# A nanobody against barstar, swap by swap

A phenylalanine sits among the charged side chains of a helical stretch on this target, offering a binder a large, greasy ring to gather around. The target is a Lachnospiraceae barstar (barnase inhibitor), and the binder is a 118-residue nanobody.

Target sequence: MKNVLLSADGDIKVYSVPDIVEKNLEKIADEFSFEGGLFDVEDFIDWLNKYKYPYKKSVYIETIGCVGDVDELPDQYKNCKWYNF

Starting nanobody: QVQLVESGGGLVQAGGSLRLSCAASGSTSGISSMGWYRQAPGKQRDFLAVISRDGDPTYADSVKGRFTISRDNAKNTAYLQMNSLKVEDTAVYYCAALVNDGRPTMYWGQGTQVTVSS

A model of the two together, with the target as the first chain:
């Protein structure tokens, strides 16, 4: 499991996801959009947990708010992959 | 900002093959994934395939094993190889590209007609 940052025109949310999801974050998030997904972090996580990786679920960690750039991120998240819907 | 032009559609007999092309132009540096959809008259638009920036494909179950998506990033072009075509594959085929330049935006081609005769 690895942490990723997800946002959709608002607060950045931290999720713990399977290593394969973190490794392929852009590809998997793009697939969600092509399969008619909404641009919504919670819907993306629900889709992962129900349809793609039901046996190794992604979990919410925390919301770290809205930041203007990477330098404003907490140190523990500065190297996390970030996808903005 | 991104324009997509499909080509390669036409009339083909059942069991035959076609190769569709989709050339992207304009502000193409932000393209992440490219994909194909189709729409038959009176039906909703169906997802067929998507290919990531790195060339990893995903297929709808309805076309898996018969259709192959590929891309040439140097040409900003995606391809759909369609084999073992059936009358049920008759539709307008649309190219799509996801441009991720801060926010994802989906761009669409105008479509190309594919007609499969028995």
């Amino acid at each position: 499991m690895k942490n990723v940052l997800l946002s959709a025109d608002g607060d950045i949310k931290v999720y713990s996801v399977p290593d394969i999801v973190e490794k392929n974050l852009e590809k998997i998030a793009d697939e969600f959009s092509f399969e008619g997904g909404l641009f919504d972090v919670e819907d993306f996580i629900d889709w992962l947990n129900k349809y793609k990786y039901p046996y190794k679920k992604s979990v919410y960690i925390e919301t770290i708010g809205c930041v203007g750039d990477v330098d404003e991120l907490p140190d523990q998240y500065k190297n996390c992959k970030w996808y903005n819907f | 900002q991104v324009q997509l032009v499909e080509s390669g559609g036409g009339l083909v007999q059942a069991g035959g093959s076609l190769r569709l092309s989709c050339a992207a132009s304009g502000s193409t540096s932000g393209i992440s994934s490219m994909g194909w959809y189709r729409q038959a008259p009176g039906k909703q638009r169906d997802f067929l395939a998507v290919i990531s920036r790195d060339g990893d494909p995903t297929y709808a179950d309805s076309v898996k094993g018969r259709f192959t998506i590929s891309r040439d990033n140097a040409k900003n072009t995606a391809y759909l190889q369609m084999n073992s075509l059936k009358v049920e594959d008759t539709a307008v085929y649309y190219c799509a590209a996801l441009v991720n330049d801060g926010r994802p935006t989906m761009y669409w081609g105008q479509g190309t007609q594919v007609t499969v005769s028995s």

Every structure here is a computed model, and each gain or loss in binding is likewise calculated rather than measured. Residues are numbered sequentially along each chain, not by an antibody scheme.

In the starting model, that ring is target Phe34, surrounded by binder Ser33, Tyr37, Phe47, Val50, Leu98 and Met106. The binder's CDR1 and CDR2 loops face target Glu26, Lys27, Asp30 and Glu31, while CDR3 reaches Asp9 and the target's C-terminal end. Each variant is built on the best design so far, called the reference.

## p.Ser52Val + p.Leu98Pro + p.Pro104Ala

How would these swaps change the interaction with the target?

Prediction: They would weaken it greatly.

In the reference, CDR2's Ser52 rests against target Lys27. In CDR3, Leu98 lies against target Asp30 and Phe34, and Pro104 against Phe39 and Phe85. The variant has no reliable docked structure. Moving a proline may reshape CDR3, but no single swap can be blamed.

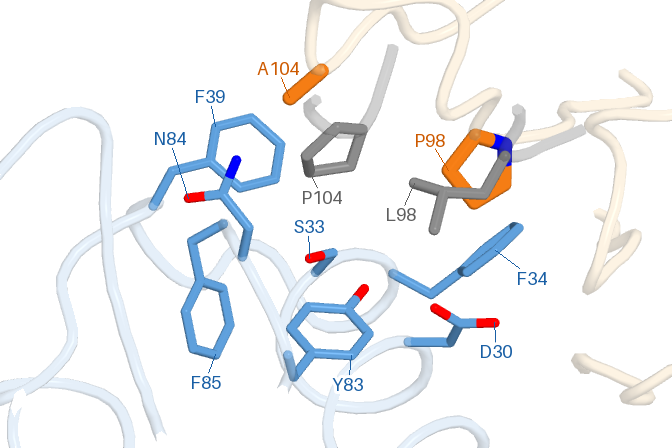
The p.Pro104Ala and p.Leu98Pro swaps laid onto the reference pose near target Phe34, Phe39 and Phe85, with old side chains gray, new ones orange and target residues blue. Only one of the repeated predictions is pictured each time, with dashes for its possible hydrogen bonds; only those that persist from model to model count as bonds in the text.

## p.Arg103Lys + p.Pro104Val

Would this variant bind better or worse than the reference?

Prediction: Much better.

In CDR3, Lys103 keeps the arginine's salt bridge to target Asp9 and adds a hydrogen bond to the backbone of Phe85. Val104 trades the proline's contacts with target Phe39 and Phe85 for packing against Tyr83 and a backbone-to-backbone hydrogen bond with Asn84. Binder Ser33 also gains a backbone hydrogen bond to target Asp30.

Unlike proline, valine has a backbone NH to donate, which may help the loop pair with the target's strand. The swaps share the credit, and both carry forward.

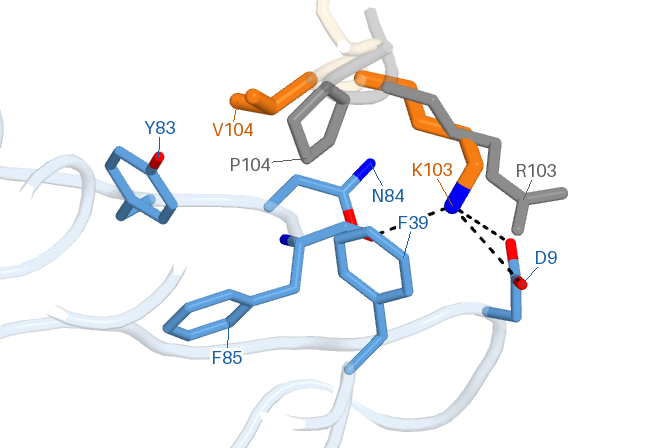
The p.Pro104Val and p.Arg103Lys swaps beside target Asp9, Tyr83, Asn84 and Phe85.

## p.Gly35Ala + p.Thr58Asp

How does this pair alter the interaction?

Prediction: It is sharply diminished.

CDR1's Gly35 only grazes target Phe34, and CDR2's Thr58 lies against Glu31. The variant docks differently: Ala35 meets target Tyr55, while Asp58 hydrogen-bonds to Tyr53 and forms a salt bridge with Lys56. In the original pose, a methyl might crowd Phe34 and an aspartate might repel Glu31.

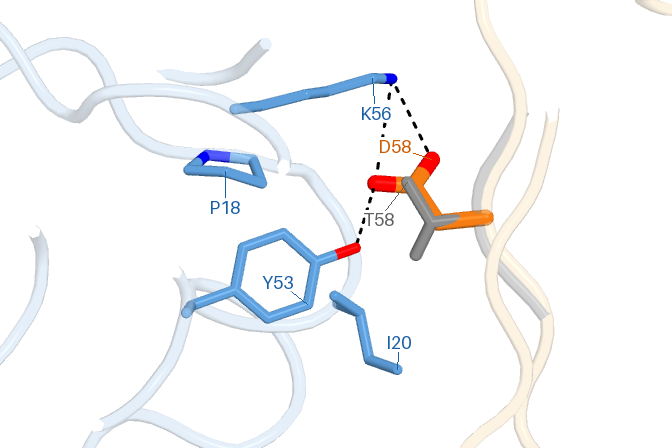
The p.Thr58Asp swap near target Tyr53 and Lys56, with the old binder laid onto the new pose.

## p.Met106Ser

How would this swap change the interaction?

Prediction: It would weaken it severely.

CDR3's Met106 presses against target Phe34. With serine there, the model finds no dependable pose. A long, flexible, nonpolar side chain suits an aromatic neighbour, and a short polar one probably leaves part of the ring uncovered.

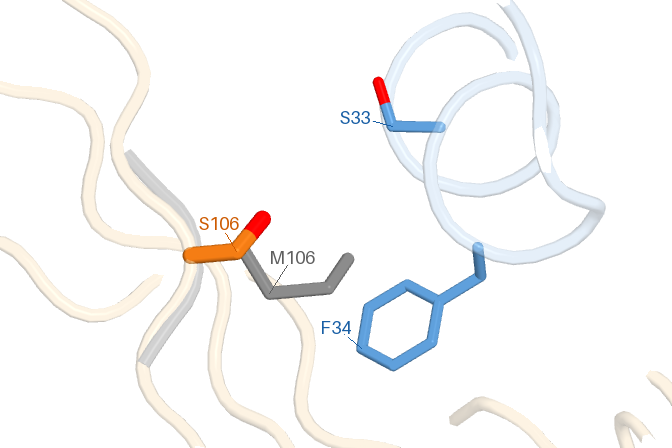
The p.Met106Ser swap laid onto the reference pose beside target Ser33 and Phe34.

## p.Ser52Tyr

Would this variant bind better or worse than the reference?

Prediction: Better.

Ser52 in CDR2 reaches only target Lys27, whereas tyrosine stretches across Lys27, Asp30 and Glu31. Its broad ring and polar tip plausibly suit this charged helical surface.

The neighbours adjust too. Binder Asp54 gains a salt bridge to target Lys27, while Asp56 stops packing against Lys27, Thr58 leaves Glu31, and binder Ser33 loses its backbone hydrogen bond to Asp30. Tyr52 joins the reference.

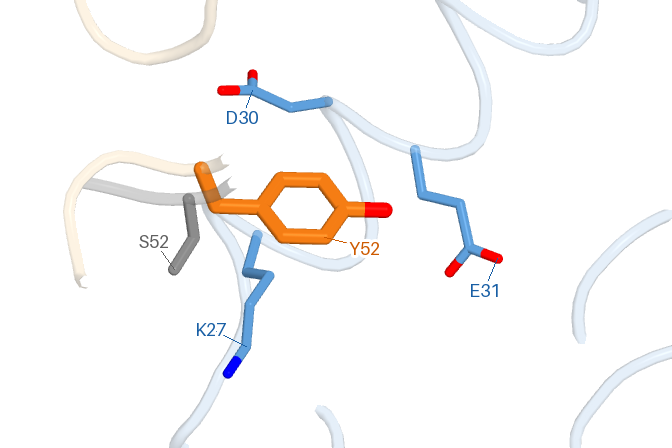
The p.Ser52Tyr swap beside target Lys27, Asp30 and Glu31.

## p.Gly30Arg

How does this swap alter the interaction?

Prediction: It is greatly diminished.

Gly30 in CDR1 has no lasting contact with the target, yet the arginine variant fails to settle into a trustworthy pose. The contacts do not explain this result.

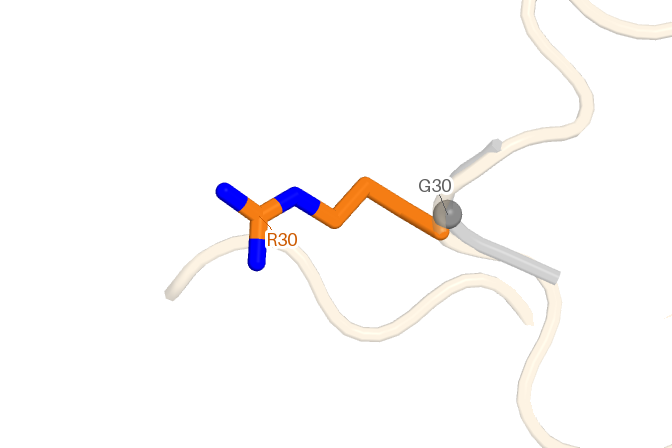
The p.Gly30Arg swap laid onto the reference pose, with no target residue close enough to draw.

## p.Tyr52Lys + p.Leu98Ile + p.Gly102Thr

How would these swaps change the interaction?

Prediction: They would weaken it substantially.

The variant has no convincing pose. It gives up Tyr52's ring on the target helix and reshapes Leu98, which nestles against target Asp30, Ser33, Phe34 and Phe39. It also adds a branched side chain at CDR3's Gly102, whose backbone hydrogen-bonds to target Asn84. Any of these could spoil the fit.

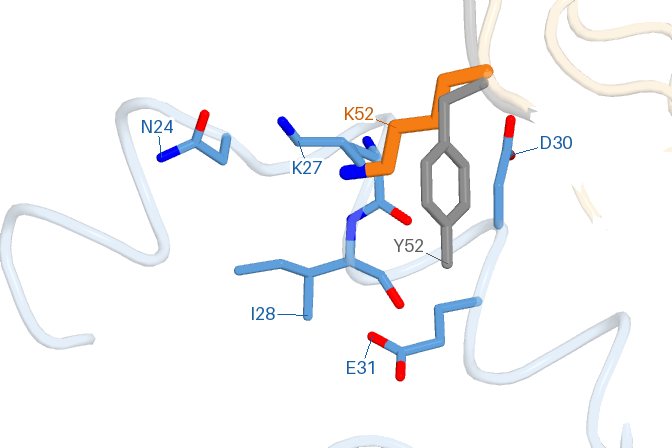
The p.Tyr52Lys swap laid onto the reference pose near target Lys27, Asp30 and Glu31.

## p.Gly30Arg + p.Asp56Asn + p.Asp101Leu

Would this variant bind better or worse than the reference?

Prediction: Better.

Binder positions 30 in CDR1 and 101 in CDR3 make no sustained target contact before or after. In CDR2, Asp56 has a salt bridge to target Lys27 in the reference, and Asn56 merely brushes that lysine. Binder Lys103 gains packing against target Phe85.

These contacts explain little. All three swaps make the binder less negative, which might suit an acidic site, but Arg30 alone fares badly, so charge cannot be the whole story. The three carry forward together.

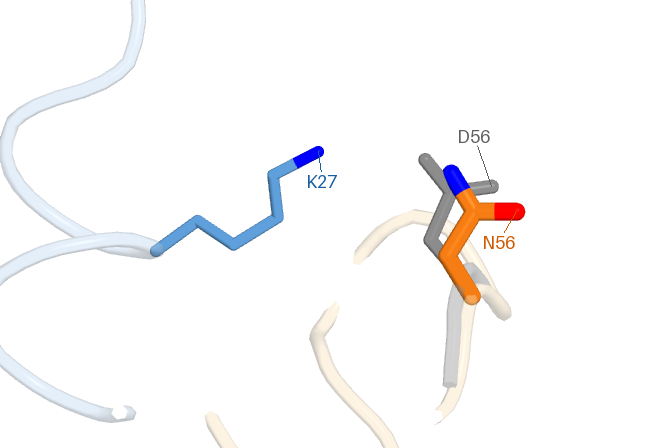
The p.Asp56Asn swap beside target Lys27.

## p.Ser32Asn + p.Val104Met

How does this pair alter the interaction?

Prediction: It is strongly diminished.

CDR1's Ser32 sits against target Glu26 and hydrogen-bonds to Asp30, while Val104 lies against Tyr83 and pairs with the Asn84 backbone. Both replacements are longer and may overfill their spaces, though with no credible pose for the variant, that remains a guess.

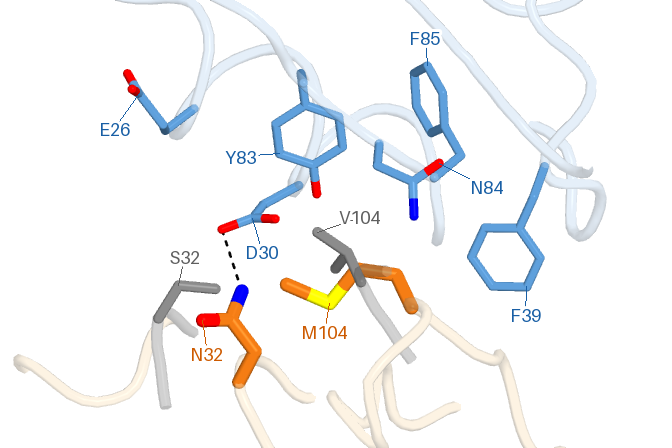
The p.Val104Met and p.Ser32Asn swaps with target Glu26, Asp30, Tyr83 and Asn84.

## p.Ser33Gly + p.Tyr52Phe + p.Leu98Trp

How would these swaps change the interaction?

Prediction: They would weaken it greatly.

No reliable complex emerges. Glycine removes the CDR1 serine side chain that sits against target Asp30 and Phe34, phenylalanine drops Tyr52's hydroxyl, and tryptophan puts a bulky ring where Leu98 meets Phe34. Crowding is plausible, but this trio cannot show whether the tyrosine hydroxyl matters.

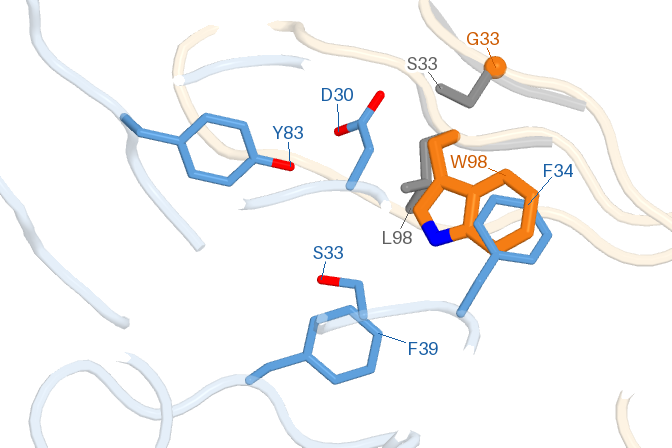
The p.Leu98Trp and p.Ser33Gly swaps laid onto the reference pose near target Asp30, Ser33 and Phe34.

## p.Tyr52Arg + p.Lys103Gln

Would this variant bind better or worse than the reference?

Prediction: Much worse.

The nanobody shifts to another pose. Arg52 leaves the tyrosine's patch to lie against target Ser33 and hydrogen-bond to the Phe34 backbone. Neutral Gln103 cannot keep the salt bridge to target Asp9, and it hydrogen-bonds to Lys50 instead. The new bonds apparently do not make up for the old anchors.

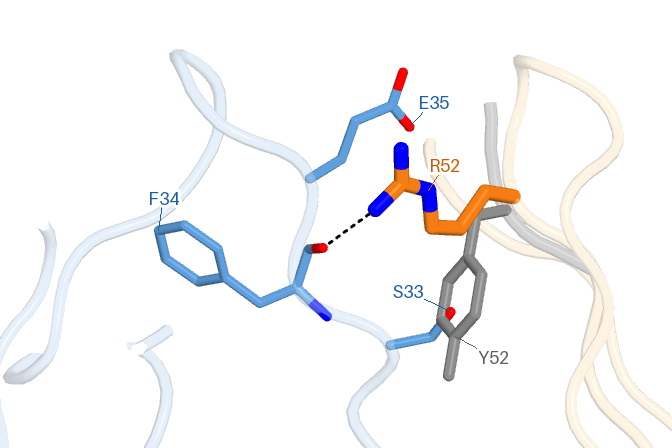
The p.Tyr52Arg swap near target Ser33, Phe34 and Glu35, with the old binder laid onto the new pose.

## p.Arg30Gly + p.Tyr52Ser + p.Lys103Arg

How do these swaps alter the interaction?

Prediction: It is heavily diminished.

All three restore starting residues. Binder position 30 still has no stable target contact. Ser52 reaches only target Lys27, and binder Asp54 loses its salt bridge to that lysine. Arg103 holds target Asp9 but lets go of Phe85.

Binder Ser33 regains its backbone hydrogen bond to target Asp30, Asn56 settles against Lys27, and Thr58 hydrogen-bonds to Glu31. These gains seem worth less than what Tyr52 and Lys103 provide.

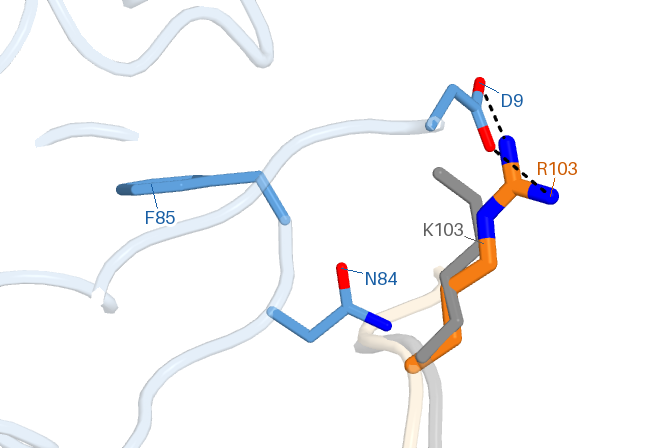
The p.Lys103Arg swap beside target Asp9, Asn84 and Phe85.

## p.Ser33Arg

How would this swap change the interaction?

Prediction: It would weaken it drastically.

Binder Ser33 hydrogen-bonds to target Asp30 and tucks against Phe34. Arginine might look like a good partner for the aspartate, but the variant has no dependable pose. This spot is probably too tight for so long a side chain.

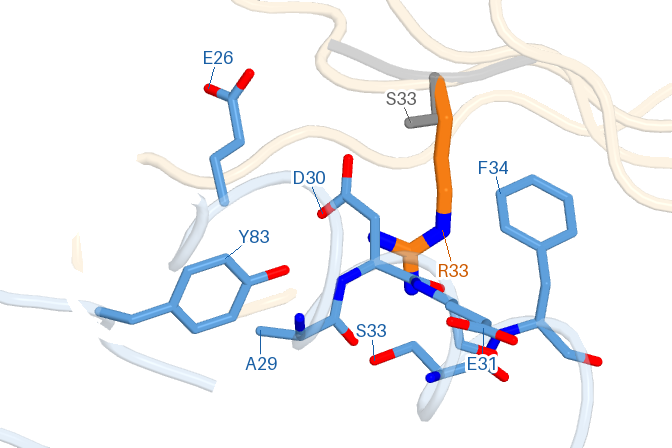
The p.Ser33Arg swap laid onto the reference pose near target Asp30, Ser33 and Phe34.

## p.Arg53Leu

Would this variant bind better or worse than the reference?

Prediction: Far worse.

Arg53 in CDR2 forms a salt bridge with target Glu26. Leucine is shorter and uncharged, and it finds no lasting contact. With nothing else swapped, the lost charge pair is the likely cause.

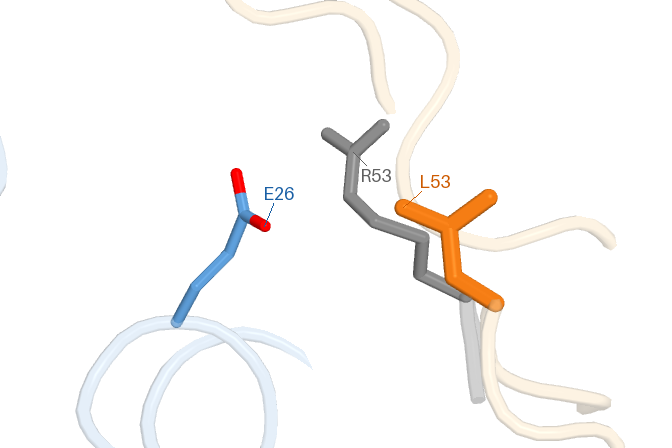
The p.Arg53Leu swap beside target Glu26.

## p.Gly35Ile + p.Lys103Tyr

How does this pair alter the interaction?

Prediction: It is severely diminished.

Isoleucine adds bulk where Gly35 skims target Phe34. Tyrosine removes the charge that Lys103 offers target Asp9, and may also disturb its hold on Phe85. Either could explain why the variant does not dock convincingly.

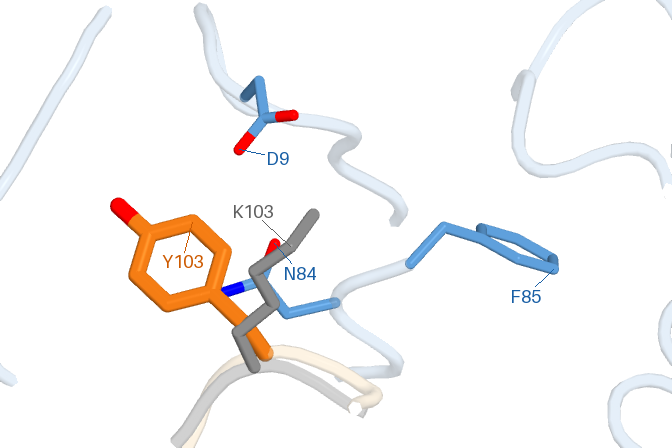
The p.Lys103Tyr swap laid onto the reference pose near target Asp9, Asn84 and Phe85.

## p.Gly35Asp + p.Tyr52Ile + p.Ala96Asn

How would these swaps change the interaction?

Prediction: They would weaken it greatly.

Gly35 and CDR3's Ala96 both border target Phe34, so larger, polar replacements probably suit the ring poorly. Isoleucine also lacks Tyr52's reach across target Lys27, Asp30 and Glu31. The variant yields no trustworthy pose, and the effects cannot be separated.

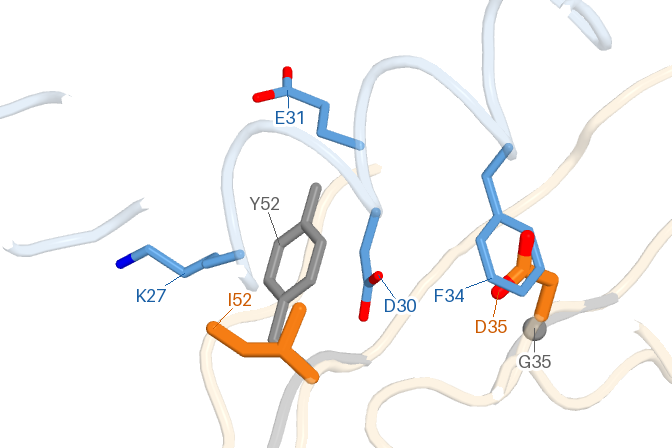
The p.Tyr52Ile and p.Gly35Asp swaps laid onto the reference pose near target Lys27, Asp30, Glu31 and Phe34.

## The best design

The best design carries p.Gly30Arg + p.Ser52Tyr + p.Asp56Asn + p.Asp101Leu + p.Arg103Lys + p.Pro104Val. It is predicted to bind far better than the starting nanobody, and its interface is modelled with confidence.

Final nanobody: QVQLVESGGGLVQAGGSLRLSCAASGSTSRISSMGWYRQAPGKQRDFLAVIYRDGNPTYADSVKGRFTISRDNAKNTAYLQMNSLKVEDTAVYYCAALVNLGKVTMYWGQGTQVTVSS

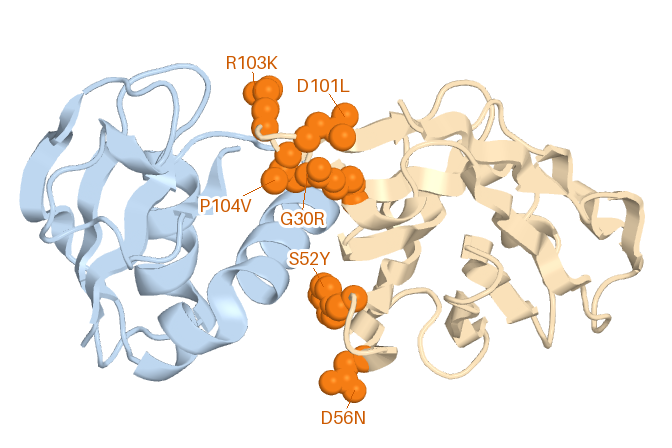
The whole final complex, with the target pale blue, the binder pale orange and the side chains that differ from the start as orange spheres.

## What this target wants

The predictions favor a close, mostly nonpolar pocket around target Phe34, built from binder Tyr37, Phe47, Val50, Ala96, Leu98 and Met106. Shrinking Met106 to serine is costly on its own. Every variant that enlarges Gly35 or replaces Leu98 also loses, though always alongside other swaps.

Along the target helix, they favor small hydrogen-bonding serines at binder positions 32 and 33 facing Asp30, and a tyrosine at 52 spanning Lys27, Asp30 and Glu31. Charges are matched here, with binder Arg53 on target Glu26 and binder Asp54 on target Lys27.

In CDR3, they favor Lys103 linking target Asp9 and Phe85, with Val104 against Tyr83 and the backbones of Gly102 and Val104 hydrogen-bonded to Asn84. Binder Arg30, Asn56 and Leu101 are supported only as a set.

The models argue against bulk at binder position 33, polar replacements around target Phe34, and giving up the positive charge at binder position 53 or, less certainly, 103.